# Design review: a nanobody against a ChrR Cupin-like domain-containing protein

Target, a ChrR Cupin-like domain-containing protein from Gammaproteobacteria (possibly one domain of it): MTTHTFDDHNIRWQKLGDFEHFTYYLFDVNIPLKTVDFIVKFDPNQSIFLHRHRALTHTFVLQGEHRLYEPDGGLKEVRPVGSYTASPAGEPHREGGGAEGAVVVYSIRGEAGVLFEVLDDDFNIVGTLGLEDFAQLLAQQNSL

Starting nanobody, numbered sequentially along the chain: EVQLVESGGGLVQAGGSLRLSCVASGITFGLDPMAWYRQPPGNERDWVATIWLSSTNYADSVKGRFTVSRDNAKNTLYLQMNSLEPEDTATYYCWDFNRDIWGQGTLVTVSS

Predicted complex (target, then binder):
Amino acid sequence: MTTHTFDDHNIRWQKLGDFEHFTYYLFDVNIPLKTVDFIVKFDPNQSIFLHRHRALTHTFVLQGEHRLYEPDGGLKEVRPVGSYTASPAGEPHREGGGAEGAVVVYSIRGEAGVLFEVLDDDFNIVGTLGLEDFAQLLAQQNSL
Amino acid sequence: EVQLVESGGGLVQAGGSLRLSCVASGITFGLDPMAWYRQPPGNERDWVATIWLSSTNYADSVKGRFTVSRDNAKNTLYLQMNSLEPEDTATYYCWDFNRDIWGQGTLVTVSS
């Protein structure tokens, strides 16, 4: 068995405010084409905030194990290193990494404008992320 | 020490307006979602509105009447409440989503 390590020397990992258990880096946000490309690093054995995808999302697992969880924390799906998944808009879930964490690339087709909905534990939509929000985050990332 | 302090509550006639403020001390608002909740007398705390990045989101019961905003230079979250109804009577709280920190609340009483 060979061990894979993603080479991240060109990645400047960012925190999104005080959100826990992941860091990210935006590759590109294209407003005319309505696309967003970014990478996320998930902490080992942790899950992130409850959310729902609202756009077609392509995911590529570059390192570790990408885990999806039901809102209550029950394991829903495991995506191993080297896997690809295309997912339409779906139900609320949490995401995280396995014992070694995970590094995942996302490529999103944002035709509807909203890409993610962030939920509280009562399933209220407490926030949304759309193309313009990602453009703002990219501008902030590039000013650092 | 991080604190959220709400102000601006009071007694108002139905149809009136109030503006609530929430000032953070000990930390600045970052890229976190910030929200208003309310607790009507004898009831559980209900979500009212959230602001995050460029998005604002509202409970159906307040859409069109309430507006959430923030002033990052003053580290202050606002809730503008218009066309108030007796059913809006509650203690209003601001909440930091990621830190799970609540203020002490400000009472709003709407008389018929």
């Amino acid at each position: 068995m060979t061990t894979h390590t993603f080479d991240d020397h060109n990645i400047r990992w960012q925190k999104l405010g005080d959100f826990e258990h992941f860091t990210y880096y935006l590759f590109d946000v294209n407003i005319p084409l309505k696309t967003v490309d970014f990478i996320v690093k998930f902490d080992p054995n942790q899950s992130i905030f409850l959310h729902r995808h609202r756009a077609l999302t392509h995911t590529f697992v570059l390192q570790g194990e990408h885990r999806l969880y039901e809102p209550d924390g029950g394991l829903k799906e495991v995506r191993p290193v080297g896997s690809y998944t295309a997912s339409p808009a779906g139900e609320p879930h949490r995401e995280g990494g396995g014992a070694e964490g995970a590094v995942v690339v996302y490529s999103i087709r944002g035709e509807a404008g909203v890409l993610f909905e962030v939920l509280d534990d009562d399933f209220n939509i407490v926030g949304t992320l759309g193309l313009e929000d990602f453009a703002q985050l990219l501008a902030q990332q590039n000013s650092l | 020490e991080v604190q959220l302090v709400e102000s601006g509550g009071g007694l108002v006639q139905a149809g009136g307006s109030l503006r609530l403020s929430c000032v953070a001390s000990g930390i600045t608002f970052g890229l976190d979602p910030m929200a208003w909740y309310r607790q009507p007398p004898g009831n559980e705390r209900d979500w009212v509105a959230t602001i995050w990045l460029s998005s604002t989101n509202y409970a159906d019961s307040v859409k069109g009447r309430f507006t959430v905003s923030r002033d990052n230079a003053k580290n202050t979250l606002y809730l503008q409440m218009n066309s108030l109804e007796p059913e809006d009577t509650a203690t209003y709280y601001c909440w930091d989503f990621n830190r799970d920190i609540w203020g002490q609340g400000t009472l709003v009483t709407v008389s018929s």

All structures and outcomes described here were computed, and none was checked by experiment.

## L31F+L53V+F97T

Taking on L31F+L53V+F97T was predicted to impair the binder's engagement severely. In the parent sequence, Leu31 lay against target Leu16 and Gly17, Leu53 against target Leu129, Asp133 and Leu137, and Phe97 among target Phe19, Phe49, Val118 and Val126. The mutant could not be placed reliably. Removing a ring from that hydrophobic cluster was a plausible cost, though not an isolated one.

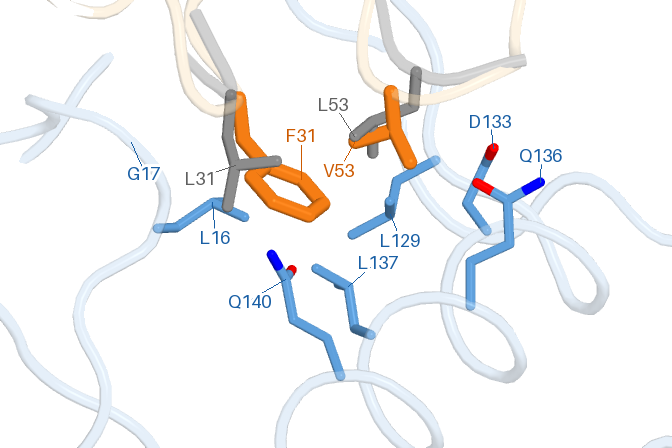
L31F and L53V near target Leu16, Gly17, Leu129 and Leu137, with old side chains gray, new ones orange and target residues blue. These views use one predicted model apiece and draw its polar contacts as dashes; a bond that most other predictions lack is treated as absent in the text.

## N57H+N98D

In silico, the affinity of N57H+N98D declined relative to the parent sequence. Binder Asn57 had only grazed target Ile125, Gly127 and Thr128, whereas histidine packed there and hydrogen-bonded to Thr128. Binder Asp98 added hydrogen bonds to the backbone of target Asp18 and Phe19. These gains did not explain the decline, but another negative charge near Asp18 may have outweighed them.

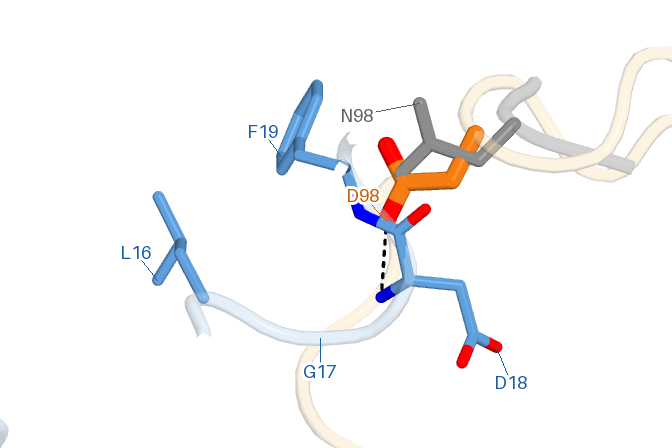
N98D beside target Asp18 and Phe19.

## D32Y+W52V

Predicted binding strength for D32Y+W52V was far lower than for the parent sequence, and no dependable pose emerged. Binder Asp32 had hydrogen-bonded to the backbone of target Asp18, while binder Trp52 had spanned target Phe19, Val118 and Gly127 through Leu129. Valine probably could not cover so broad a surface.

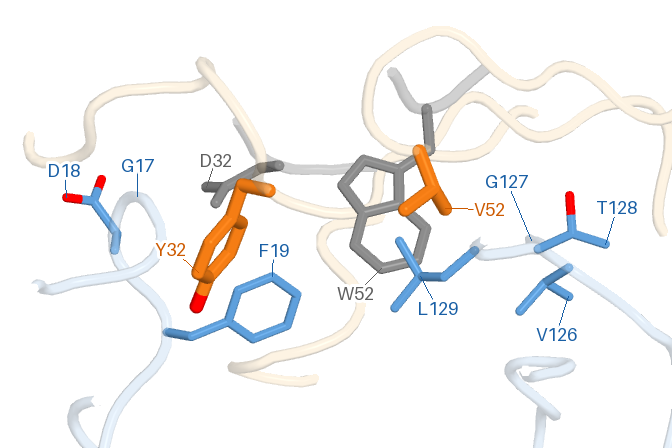
W52V and D32Y with target Asp18, Phe19 and Val126 through Leu129.

## D32E+T50V

With D32E+T50V, the binder's modelled hold became much looser. Glutamate lengthened the side chain while keeping a negative charge near target Asp18. Valine removed the hydroxyl of binder Thr50, which had rested on target Val126. The mutant's placement was uncertain, and either substitution could have been responsible.

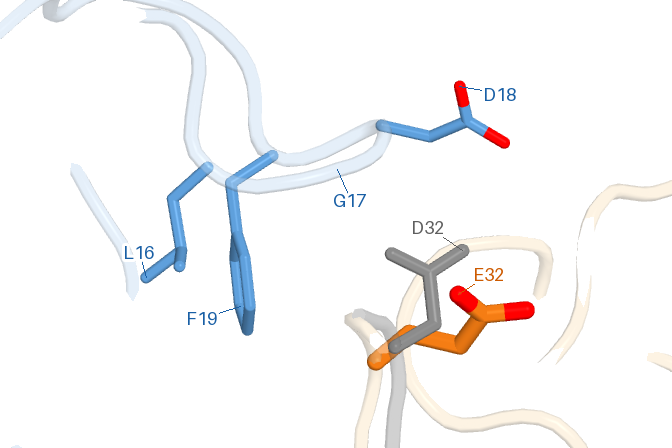
D32E beside target Leu16 through Phe19.

## D32N+S54P+N57Y

The D32N+S54P+N57Y mutant performed far worse than the parent sequence in the prediction, with no trustworthy pose. Binder Ser54 had hydrogen-bonded to target Asp133 through both backbone and side chain. Proline has neither an amide hydrogen nor a hydroxyl, making it a suspect, although its effect could not be separated from those of the neutral amide at binder position 32 or the ring at 57.

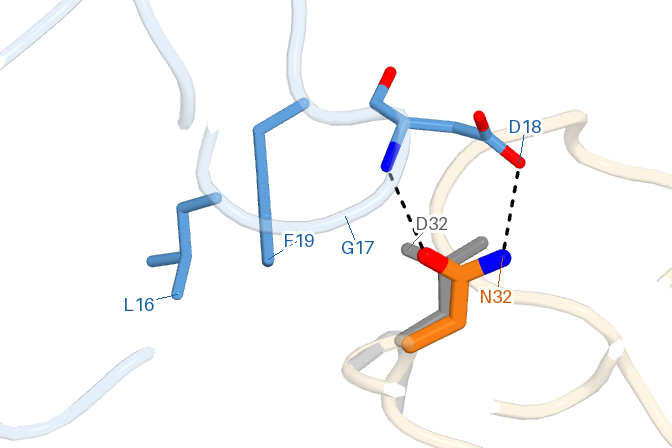
D32N beside target Leu16 through Phe19.

## D32L+N98F

D32L+N98F appeared highly detrimental to computed binding. Both original binder residues had touched target Asp18, and Asn98 also met target Phe19. The new contacts could not be established, but two hydrophobic side chains may have been poor neighbors for the target's carboxylate.

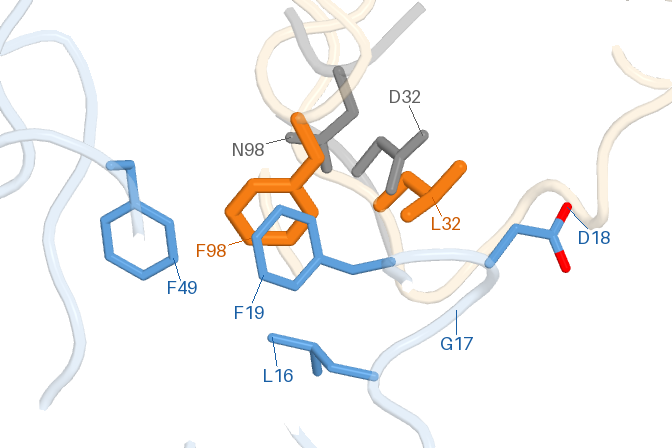
D32L and N98F with target Asp18, Phe19 and Phe49.

## L53I+F97R+N98G

Adopting L53I+F97R+N98G was expected to weaken engagement greatly. Binder Ile53 kept leucine's contacts and added target Gln136. Binder Arg97, however, retained only target Phe19, giving up Phe49, Val118 and Val126, and binder Gly98 scarcely reached target Asp18 and Phe19. Binder Asp96 also came near the like-charged Asp18. As in the first mutant, lost aromatic packing was a likely contributor.

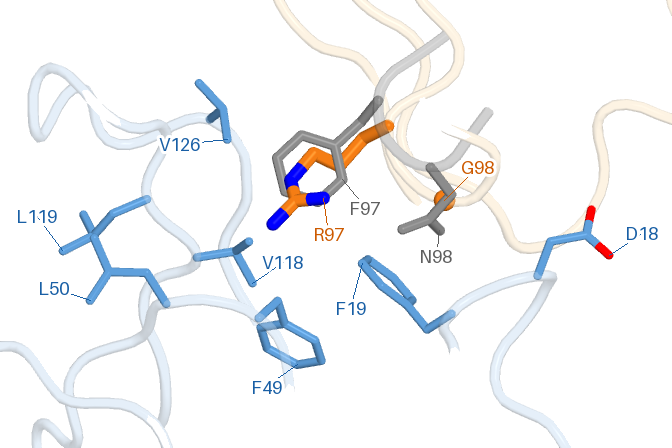
F97R and N98G with target Asp18, Phe19, Phe49, Val118 and Val126.

## F29I+P33L+S55R

The computed affinity of F29I+P33L+S55R improved, and this mutant became the parent sequence. Binder Pro33 had touched target Phe19, whereas leucine reached the hydrophobic strand residues Val118 and Val126. Binder Ser55 had hydrogen-bonded to the backbone of target Thr128; arginine bonded to that residue and formed a salt bridge with target Asp133.

Binder position 29 made no lasting contact in either form. Elsewhere, binder Trp47 gained target Val126, while binder Ser54 lost its bonds to Asp133. No single substitution could be credited.

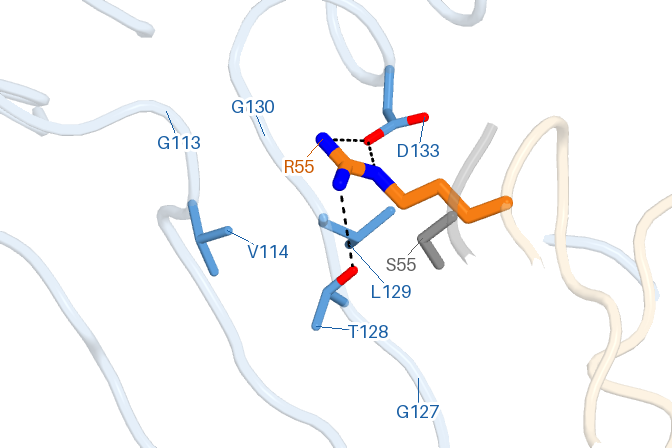
S55R near target Thr128, Leu129 and Asp133.

## D32S+T50V

Modelled binding for D32S+T50V seemed far weaker than for the new parent sequence, and the pose was unresolved. Serine shortened the side chain facing target Asp18. Binder Thr50 had been hydrogen-bonding to the backbone of target Val126, and a second poor result involving T50V suggested, without proving, that its hydroxyl mattered.

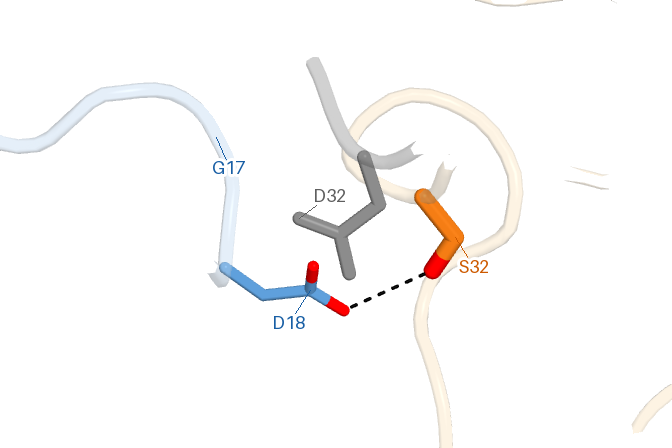
D32S beside target Gly17 and Asp18.

## L33A+R55I

The substitutions L33A+R55I left the predicted hold much looser, without a credible pose. Alanine probably fell short of target Val118 and Val126, which binder Leu33 had covered. Isoleucine put a branched hydrocarbon where binder Arg55 had made polar contacts with target Thr128 and Asp133.

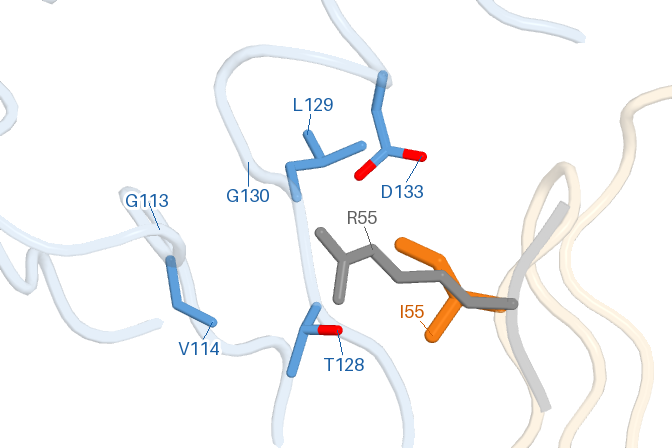
R55I laid onto the parent sequence's pose, near target Thr128 and Asp133.

## L33K+R55K

Against the target, L33K+R55K was predicted to perform far worse than the parent sequence. Lysine preserved the positive charge at binder position 55, but at 33 it introduced one where leucine had met target Val118 and Val126. Burying that charge would probably be costly, though no reliable structure was available to show it.

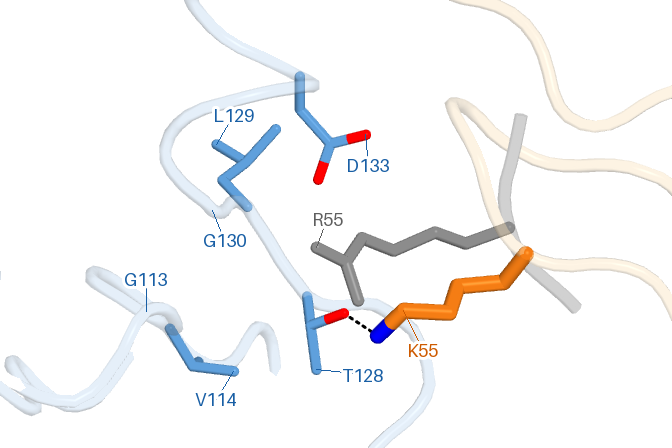
R55K near target Thr128 and Asp133.

## L31I+R55I

L31I+R55I appeared very harmful to modelled binding and left the mutant's contacts undetermined. Binder Leu31 had rested on target Gly17, where branching closer to the backbone might fit poorly. Isoleucine at binder position 55 again offered nonpolar bulk to target Thr128 and Asp133.

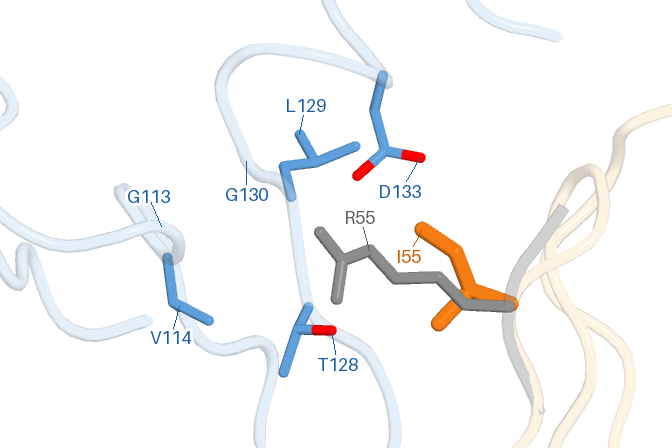
R55I overlaid on the parent sequence's pose, with target Thr128, Gly130 and Asp133.

## L33W+N98P

Introducing L33W+N98P was predicted to impair engagement sharply, and no convincing arrangement was found. Tryptophan may have been too large for binder Leu33's place against target Val118 and Val126. Proline constrained CDR3 and removed the binder Asn98 amide, which in this parent sequence bonded to the backbone of target Leu16.

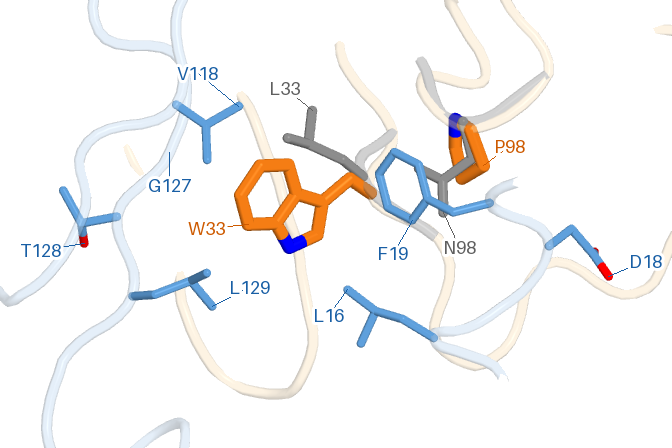
L33W and N98P with target Leu16, Asp18, Phe19 and Val118.

## L33A+W52F+N98T

In silico, the affinity of L33A+W52F+N98T fell far below that of the parent sequence. Binder Trp52 had bridged target Leu16 and Phe19 in the loop and Val118 and Gly127 through Leu129 in the strands. Shrinking it together with binder Leu33 may have underfilled the interface, while Thr98 may have missed asparagine's hydrogen bond. The pose was too uncertain to tell.

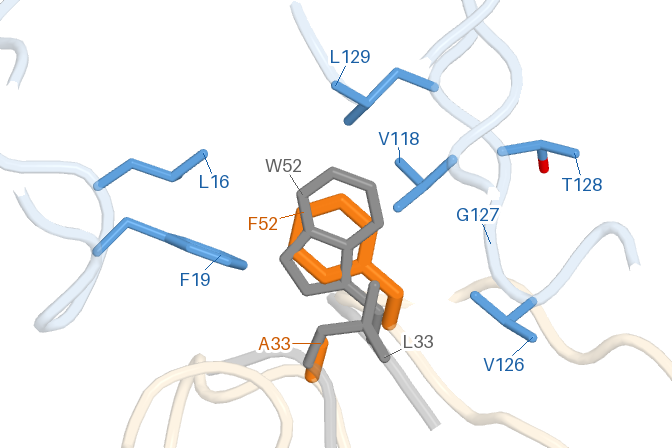
W52F and L33A with target Leu16, Phe19, Val118 and Val126 through Leu129.

## L33Q+T50W+R55Y

Expected binding strength for L33Q+T50W+R55Y was far lower than for the parent sequence, with no settled placement. Glutamine made the binder's contact with target Val118 polar, tryptophan replaced a small hydrogen-bonding residue beside target Val126, and tyrosine put a ring where arginine had met target Asp133. Any of these could have hurt.

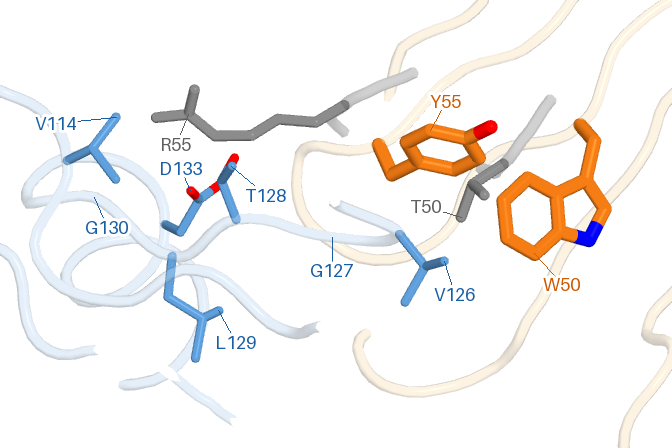
R55Y and T50W with target Val126, Thr128 and Asp133.

## D32N+M34I

With D32N+M34I, the computed hold became tighter, and both substitutions were carried forward. Binder Asn32 kept the bond to the backbone of target Asp18, removed the like-charge pairing and added a hydrogen bond to its side chain. Binder Arg55 lost its bond to target Thr128.

Relief of repulsion was the likeliest explanation, although binder position 34, with no persistent target contact before or after, might have helped indirectly. The earlier poor result with D32N therefore probably reflected its companion substitutions or its different background.

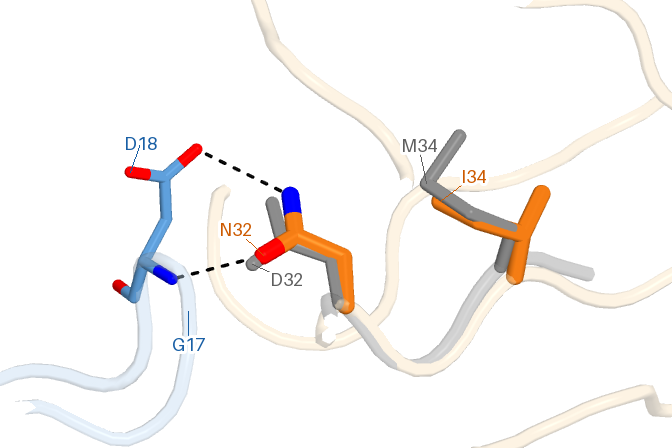
D32N and M34I with target Gly17 and Asp18.

## L33I+R55G

The L33I+R55G mutant performed better in the prediction and became the parent sequence. Binder Ile33 kept target Val118 and exchanged Val126 for Phe19, placing a hydrophobic side chain between strand and loop. Binder Gly55 made no consistent contact, so the salt bridge to target Asp133 was dispensable here. Binder Asp96 also no longer sat near target Asp18. Better packing or reduced repulsion may have contributed, but the two substitutions were not separated.

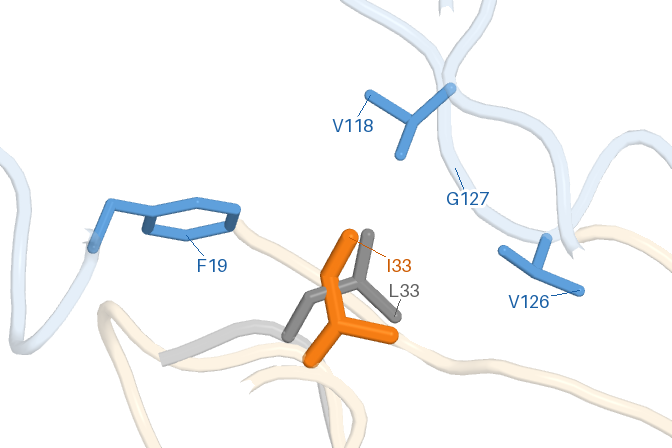
L33I with target Phe19, Val118 and Val126.

## N32Y+S54L+N98F

N32Y+S54L+N98F appeared strongly detrimental to predicted binding and was not kept. Binder Tyr32 only brushed target Asp18, losing asparagine's hydrogen bonds. Binder Ser54 had regained its bonds to target Asp133, and leucine replaced them with simple packing on target Leu129 and Asp133, both of which binder Leu53 ceased to touch. Binder Phe98 met target Asp18 and Phe19, apparently without compensating for the lost polar contacts.

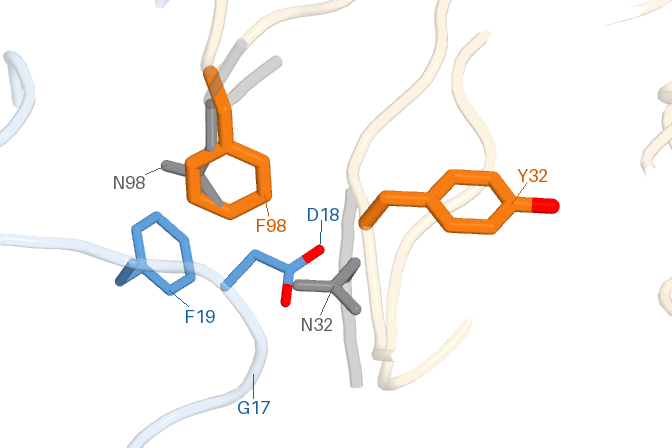
N32Y and N98F with target Gly17, Asp18 and Phe19.

## The final design and what the predictions favored

The best design carried F29I+D32N+P33I+M34I+S55G. It was predicted to bind far better than the starting nanobody, and its interface was modelled with confidence.

Final sequence: EVQLVESGGGLVQAGGSLRLSCVASGITIGLNIIAWYRQPPGNERDWVATIWLSGTNYADSVKGRFTVSRDNAKNTLYLQMNSLEPEDTATYYCWDFNRDIWGQGTLVTVSS

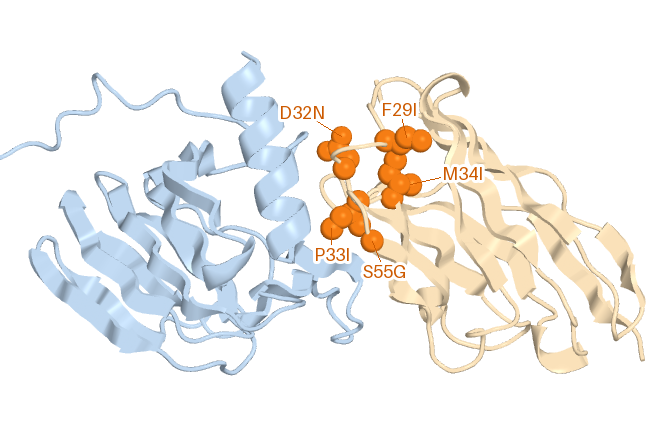
The final complex, with the target pale blue, the binder pale orange and side chains that differ from the start as orange spheres.

The predictions favored a hydrophobic center over target Phe19, Phe49, Val118, Val126 and Leu129. The binder covered it with large aromatics at Trp52 and Phe97 and medium aliphatics at Ile33 and Leu53, supported by framework Trp47.

Around that center, they favored polar partners for the target's acids: binder Asn32 and Arg99 for target Asp18, binder Ser54 for target Asp133, and binder Tyr37 for target Asp120. Binder Thr50 supplied a hydrogen bond to the backbone of target Val126, and binder position 55 needed no side chain. Binder Tyr37, Trp47 and Arg99 were never varied, so their roles rested on contacts alone.

Every mutant combined substitutions, which made each positional preference an inference. On that basis, the predictions disfavored binders with acidic or bulky hydrophobic residues at 32 and 98, smaller or nonaromatic replacements at 52 and 97, tiny, polar or oversized residues at 33, or no hydroxyl at 50 or 54.